# Shaping a nanobody against ribosomal protein bS6

A lone tryptophan sits on the beta sheet of small ribosomal subunit protein bS6 from a Chloroflexota bacterium. It belongs to a site where nonpolar side chains mix with charged ones, beside a loop bearing a tyrosine. Here a nanobody directed at that site is changed step by step. All structures and outcomes are model predictions, untested by experiment.

Target sequence: MAQGETEYEIMVVLHPDIVGEQVDERMAHLRGTLTQHGNDVTEVIDWGRRRLAYPIKQSYEGHYLIAHYDGGADARRDELEQSLLIDEQVLRHLIVRRDH

Starting nanobody: QVQLVESGGGLVQAGGSLRLSCAASERISSDYPMGWFRQAPGKEREFVAAILWSLGLTDYADSVKGRFTISRDNNKNTISLQMNSLKPEDTAVYYCAASSSLTGFLRADKYDHWGQGTQVTVSS

Co-folded model of the target and the binder:
Amino acid sequence: MAQGETEYEIMVVLHPDIVGEQVDERMAHLRGTLTQHGNDVTEVIDWGRRRLAYPIKQSYEGHYLIAHYDGGADARRDELEQSLLIDEQVLRHLIVRRDH
Amino acid sequence: QVQLVESGGGLVQAGGSLRLSCAASERISSDYPMGWFRQAPGKEREFVAAILWSLGLTDYADSVKGRFTISRDNNKNTISLQMNSLKPEDTAVYYCAASSSLTGFLRADKYDHWGQGTQVTVSS
Repeated sequence: MAQGETEYEIMVVLHPDIVGEQVDERMAHLRGTLTQHGNDVTEVIDWGRRRLAYPIKQSYEGHYLIAHYDGGADARRDELEQSLLIDEQVLRHLIVRRDH
Repeated sequence: QVQLVESGGGLVQAGGSLRLSCAASERISSDYPMGWFRQAPGKEREFVAAILWSLGLTDYADSVKGRFTISRDNNKNTISLQMNSLKPEDTAVYYCAASSSLTGFLRADKYDHWGQGTQVTVSS
């Protein structure tokens, strides 16, 4: 079945205090947030904890999650980004469209 | 068109250090990754390190983790690779690379711009 006319990748940098089971909860939350805003999630990847090249919001480490997803005609990218911006555990995010 | 120029390669004894630099002819957005790859004779080009400045992300191949450090100076349009505790296995041509998109930044086929490479030779 044809799915996902536009493919995306999102990287999310989480606060380093998120550890253990909290990481799994954040991965599920990211999948749910993407789905809630009209996207079909193909993969969520725990990239793990990294030292940052520079401090972000006074943190010197971050926990990176990556998701691959397909955006449908009714996907709401602005609402997705707003949801991430107001989340206090998200230090940063970046959405990239995959060009093919 | 962006041109990338590596410098700092050379011959060094095992256990030594080198610092590679890569200058870009034009500013590359901090939303796009820059990285280092290497190729030893008879082998495929392999990922060494990458930096995605806007997210503060750095990542390293397992074989170099703890020994190599990538950094970026956006004001000078340069990235650097500090290579410590060098081993003969690190001998390769090292390539600087940049992508115009953020998809699979560990993968060489996702990088659009490449330098000509600089030779690093580590003697035992």

Numbering runs sequentially along each chain, without an antibody scheme. At the start, the binder's CDR2 loop (including positions 52 to 59) makes most of the contacts, reaching target Met11, Tyr64 and Leu94 on the sheet and Ala53 and Tyr54 in the loop. From CDR3, Phe105 rests against that tryptophan, Trp47. Each trial changes the baseline, meaning the best design so far, and is compared with it.

Trial 1. With methionine in place of Leu55 in CDR2, predicted affinity rises. The new residue gives up target Val13 but keeps Met11, Arg92, His93 and Leu94, along with a backbone hydrogen bond to Tyr64. No added contact explains the gain, though a flexible, unbranched chain may fit more comfortably. Met55 enters the baseline.

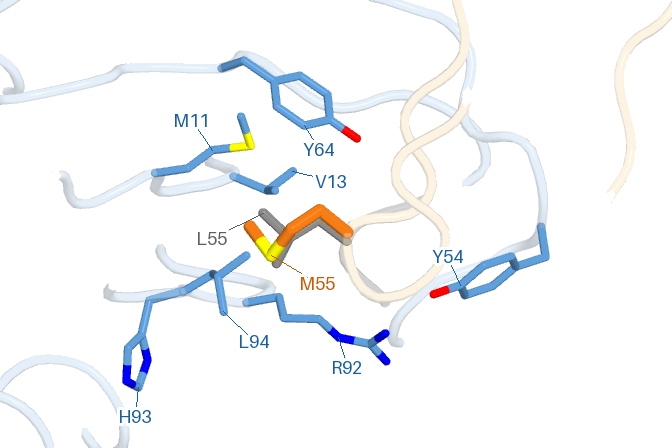
Methionine (orange) in place of Leu55 (gray), with target residues including Met11, Val13 and Leu94 in blue. Here and below, any dashes link polar atoms that lie close in one sampled model; the description keeps to bonds found in a majority of the models.

Trial 2. Alanine in place of Leu102 and leucine in place of Gly104, both in CDR3, are together computed to be favorable. Leu102 lay against target Glu9, Met11, Leu94 and Val96, whereas alanine only grazes Val96. Leu104 takes over that patch and adds Ile10, where glycine had no lasting contact. The sheet may be easier to cover from position 104, though neither change is tested alone. Both are carried forward, despite a lost salt bridge between binder Asp59 and target Arg50.

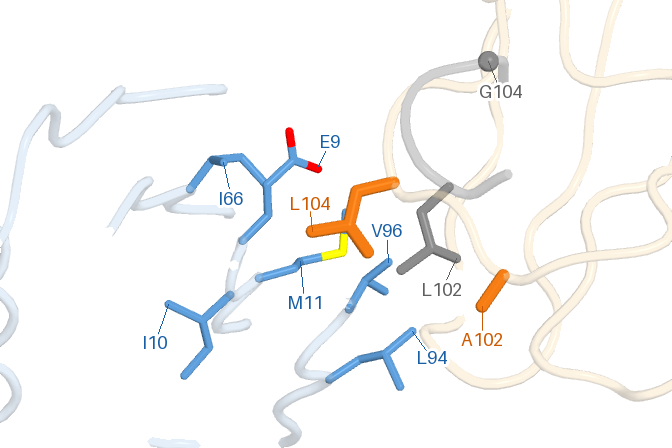
Alanine in place of Leu102 and leucine in place of Gly104, near target Glu9, Met11 and Val96.

Trial 3. Asparagine in place of Asp31 in CDR1 comes with aspartate in place of Gly56 in CDR2, and predicted affinity falls sharply. In the baseline, Asp31 touches target Leu94, while Gly56 makes backbone hydrogen bonds with target Ala53 and Tyr64. The variant cannot be placed reliably. A charge in that close approach could be costly, but the two effects cannot be separated.

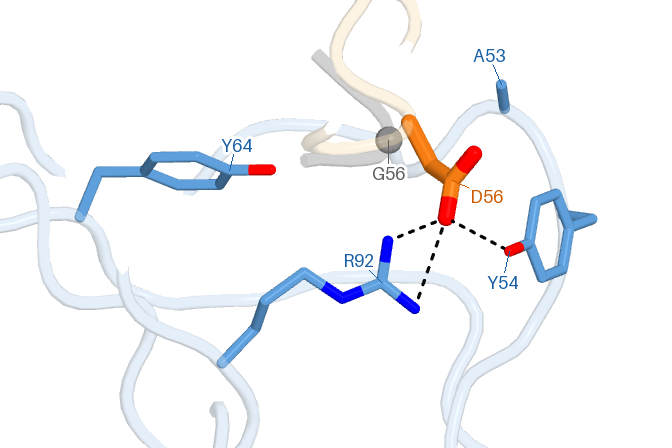
Aspartate in place of Gly56, with target Ala53, Tyr54 and Tyr64.

Trial 4. With isoleucine in place of Gly56 and aspartate in place of Leu104, predicted affinity is much lower. Isoleucine reaches target Leu52, Tyr54, Ile56 and Arg92, but the binder shifts, and its Trp53 and Ser54 lose their backbone hydrogen bonds to target Tyr54. Asp104 holds none of leucine's contacts. Crowding at the loop and a charge facing the largely nonpolar patch may both contribute.

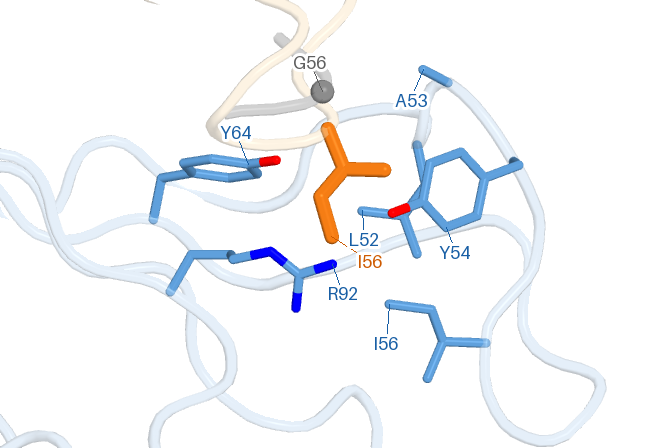
Isoleucine in place of Gly56, beside target Leu52, Tyr54 and Ile56.

Trial 5. Aspartate in place of Gly56, paired with phenylalanine in place of Leu57, is computed to be strongly unfavorable. Leu57 normally lies on target Met11 and Tyr64, but this variant yields no dependable structure to compare. Asp56 is a suspect shared with trial 3, although the larger ring could also interfere.

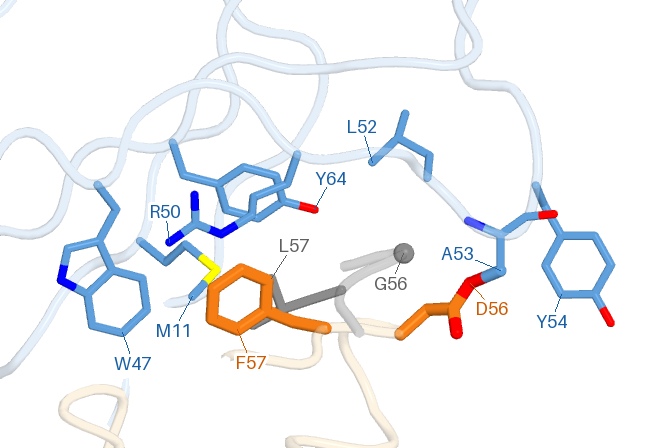
Aspartate in place of Gly56 and phenylalanine in place of Leu57, near target Met11, Ala53 and Tyr64.

Trial 6. Valine in place of Trp53 in CDR2 and arginine in place of Thr103 in CDR3 leave predicted affinity lower. Valine keeps the backbone hydrogen bond to target Tyr54 but loses tryptophan's packing against it. Where threonine only brushed target Val96, arginine forms a salt bridge with Glu9 yet also approaches the positive Arg98. Lost aromatic contact and charge repulsion plausibly outweigh the new pairing.

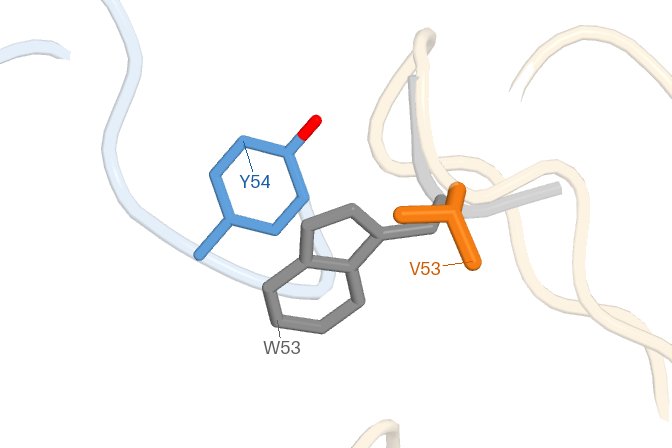
Valine in place of Trp53, next to target Tyr54.

Trial 7. With isoleucine in place of Leu104, predicted affinity is about the same. The side chain keeps target Glu9, Met11 and Leu94 and trades Ile10 and Val96 for Ile66. This patch seems to accept more than one hydrophobic shape. The baseline keeps leucine.

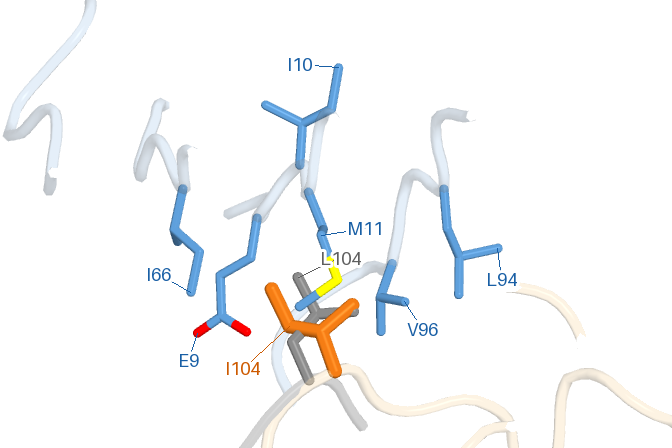
Isoleucine in place of Leu104, among target Met11, Ile66 and Leu94.

Trial 8. Given leucine in place of Gly56 and serine in place of Asp59, predicted affinity falls steeply. Neither residue at position 59 has a persistent contact here, which points toward position 56. Leucine meets target Leu52, Tyr54 and Ile56, but the binder moves and loses the same hydrogen bonds to Tyr54 as in trial 4. Bulk here appears to push CDR2 out of position.

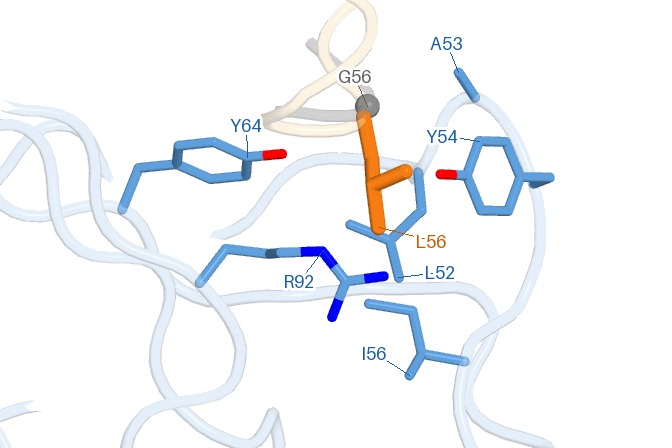
Leucine in place of Gly56, beside target Leu52, Tyr54 and Ile56.

Trial 9. Tryptophan in place of Met55 plus glutamate in place of Leu104 is computed to be highly unfavorable. Both original residues cover target Met11 and Leu94, and no trustworthy binding arrangement emerges without them. The indole may be too large and the carboxylate poorly suited to a spot beside target Glu9; either could be responsible.

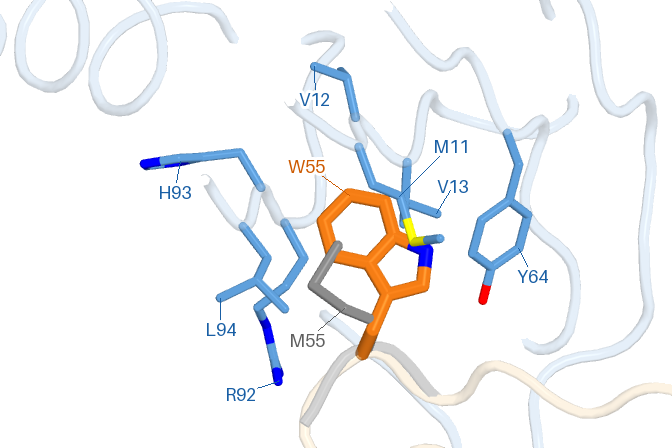
Tryptophan in place of Met55, overlaid on the baseline complex near target Met11, Arg92 and Leu94.

Trial 10. With valine in place of Leu57, predicted affinity falls. Valine still touches target Met11 and Tyr64, but neighboring binder Gly56 loses its backbone hydrogen bond to Tyr64. A shorter side chain, branched next to the backbone, may support this stretch less well.

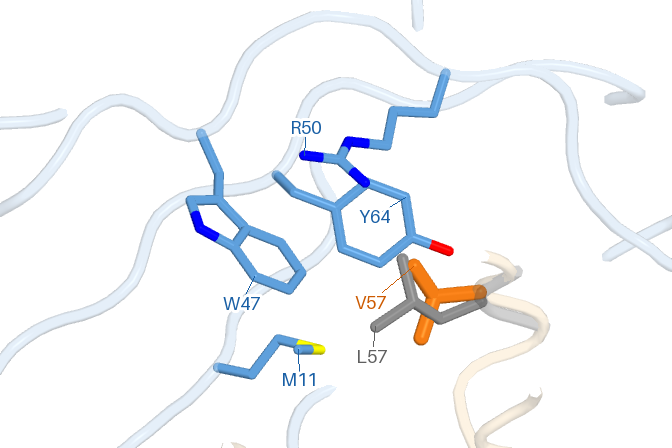
Valine in place of Leu57, with target Met11 and Tyr64.

Trial 11. Tryptophan in place of Leu57 is computed to be unfavorable. The ring reaches target Trp47, and the residue keeps Tyr64 and gains a backbone hydrogen bond to it. However, it leaves target Met11, and binder Leu104 loses target Leu94. Taken with valine, this suggests that leucine's intermediate size suits the position.

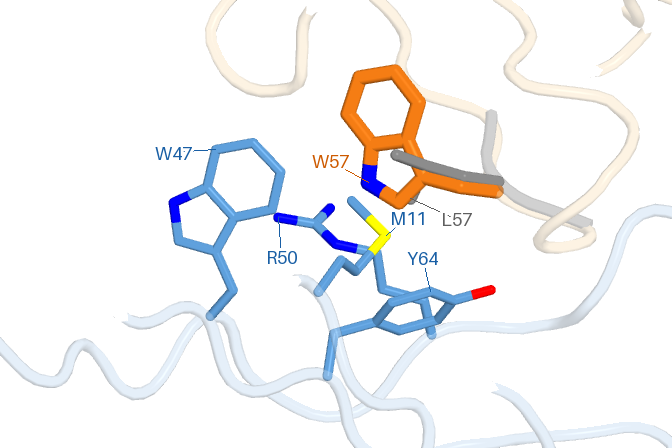
Tryptophan in place of Leu57, with target Met11, Trp47 and Tyr64.

Trial 12. With glutamate in place of Met55, predicted affinity is far lower. The complex is too uncertain to read contacts from, but this single change isolates the position. Methionine nestles against target Met11 and Leu94, where a carboxylate would probably pay heavily for shedding water, even with Arg92 nearby.

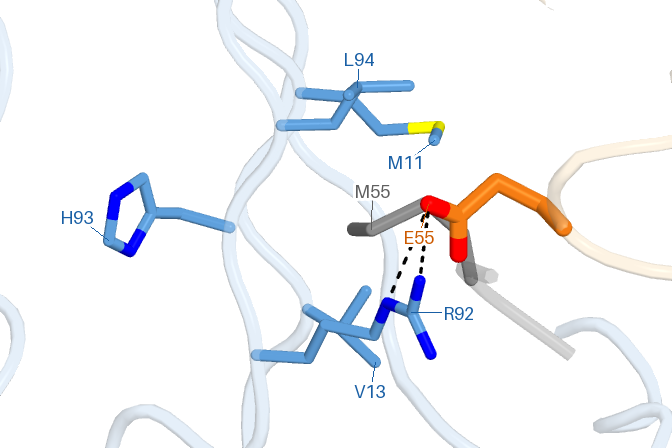
Glutamate in place of Met55, near target Met11, Arg92 and Leu94.

Trial 13. Valine in place of the binder's Leu52 accompanies tyrosine in place of Met55, and predicted affinity falls a long way. Both baseline residues touch target Leu94, while the variant has no reliable placement. As in trial 9, a rigid ring may not fit where methionine does, though the second change again clouds the cause.

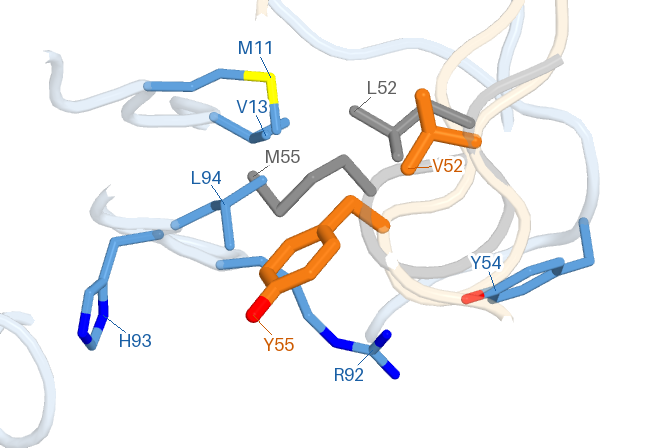
Valine in place of Leu52 and tyrosine in place of Met55, near target Met11, His93 and Leu94.

Trial 14. With phenylalanine in place of Asp31, predicted affinity is lower. Either residue touches target Leu94, and the variant even adds contacts elsewhere, including the salt bridge from binder Asp59 to target Arg50. The contacts do not explain this decline.

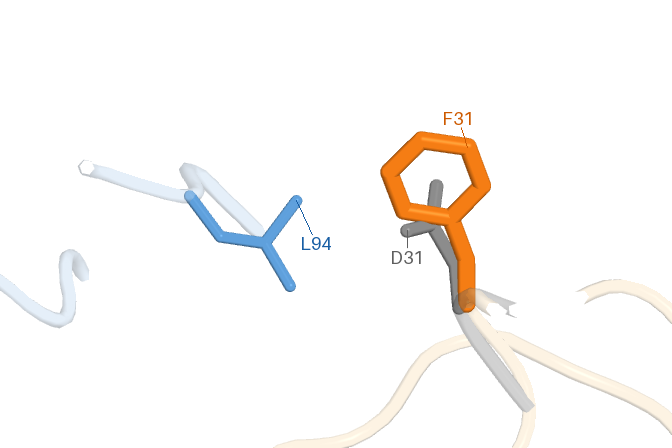
Phenylalanine in place of Asp31, beside target Leu94.

Trial 15. Glutamine in place of Ser54 in CDR2 leaves predicted affinity essentially unchanged. Backbone hydrogen bonds to target Tyr54 and Arg92 persist, and the longer side chain adds a contact with Leu94 to no evident benefit. Those bonds may matter more than side-chain length. Serine stays.

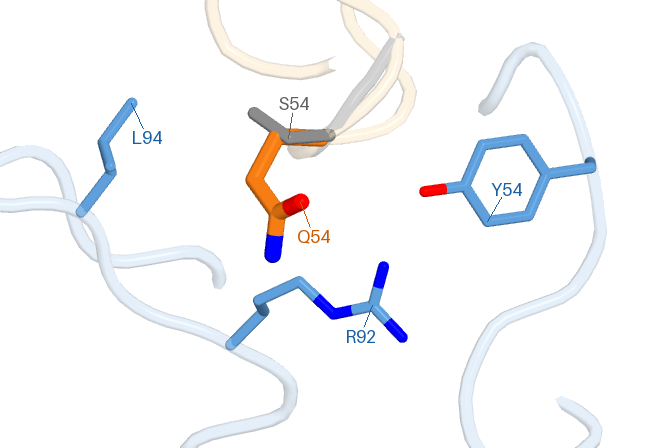
Glutamine in place of Ser54, with target Tyr54, Arg92 and Leu94.

Trial 16. Leucine in place of Gly56 and aspartate in place of Leu57 are computed to be very unfavorable together. No convincing complex emerges. Leu56 has already accompanied a displaced binder, and aspartate would put a charge where Leu57 covers target Met11 and Tyr64, so both may hurt.

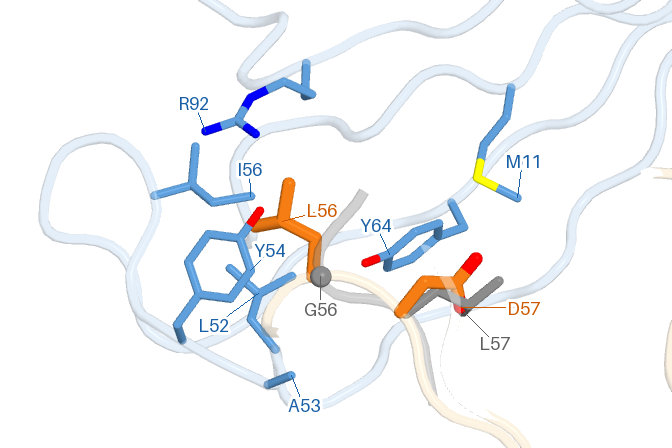
Leucine in place of Gly56 and aspartate in place of Leu57, overlaid on the baseline complex near target Met11, Tyr54 and Tyr64.

Trial 17. With alanine in place of Gly56 and phenylalanine in place of Leu104, predicted affinity is higher. Alanine keeps glycine's hydrogen bonds and adds packing against target Leu52, Tyr54 and Ile56, its methyl apparently small enough to avoid displacing the binder. Phenylalanine retains all of leucine's partners and adds target Ile66. Either or both could supply the gain, and both join the baseline.

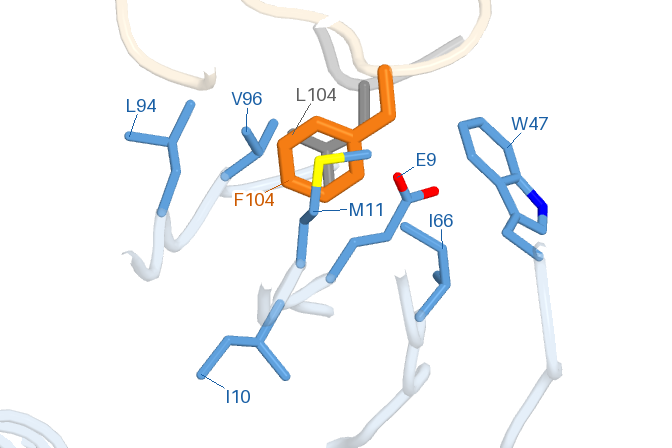
Phenylalanine in place of Leu104, among target Met11, Ile66, Leu94 and Val96.

Trial 18. With valine in place of Phe104 and tyrosine in place of Phe105, predicted affinity holds roughly level. Valine retains only target Glu9 and Met11. Tyrosine keeps target Glu9 and Trp47, adds Ile66 and forms a hydrogen bond with His68. A gain at one position may offset a loss at the other, and the baseline stands.

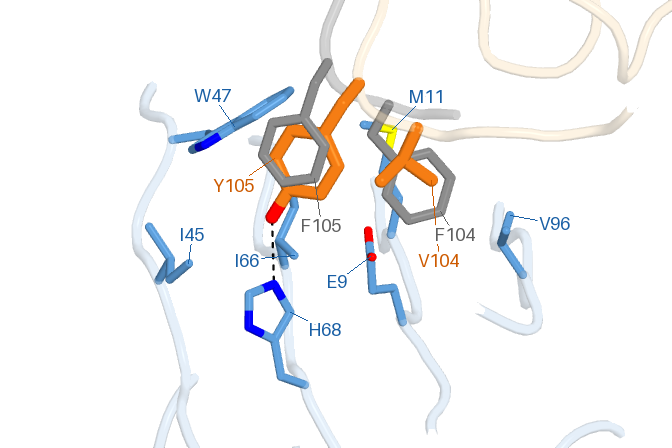
Valine in place of Phe104 and tyrosine in place of Phe105, near target Met11, Trp47 and His68.

The best design overall comes from trial 17 and carries Met55, Ala56, Ala102 and Phe104. Its predicted affinity is much higher than that of the starting nanobody, and its interface is modelled with confidence.

Final sequence: QVQLVESGGGLVQAGGSLRLSCAASERISSDYPMGWFRQAPGKEREFVAAILWSMALTDYADSVKGRFTISRDNNKNTISLQMNSLKPEDTAVYYCAASSSATFFLRADKYDHWGQGTQVTVSS

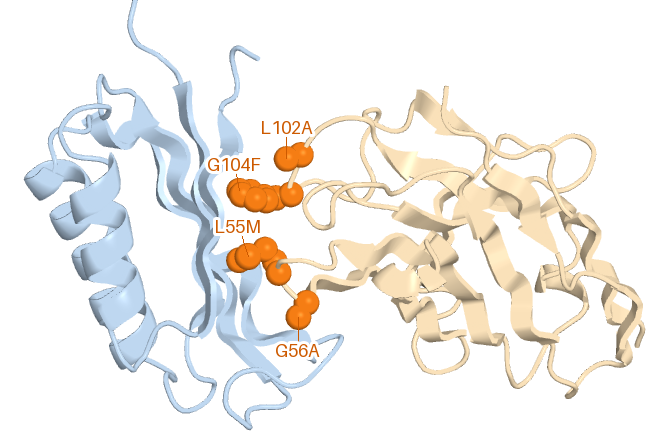
The whole final complex, with the target pale blue, the binder pale orange and side chains that differ from the start as orange spheres.

For this target, the predictions favor hydrophobic cover over the sheet around Met11 and Leu94, combined with backbone hydrogen bonds to Ala53, Tyr54 and Tyr64. In the binder's CDR2, that means a flexible, nonpolar methionine at 55, a very small residue at 56 and a medium-sized leucine at 57, with Trp53 kept against the target loop. In CDR3, they favor a hydrophobic side chain at 104, accompanied by alanine at 102, and accommodate phenylalanine or tyrosine at 105 against target Trp47. They argue against acidic residues at binder positions 55, 56, 57 and 104, bulk at 56 and aromatic rings at 55 or 57, although only Glu55 and Trp57 among these are tested alone.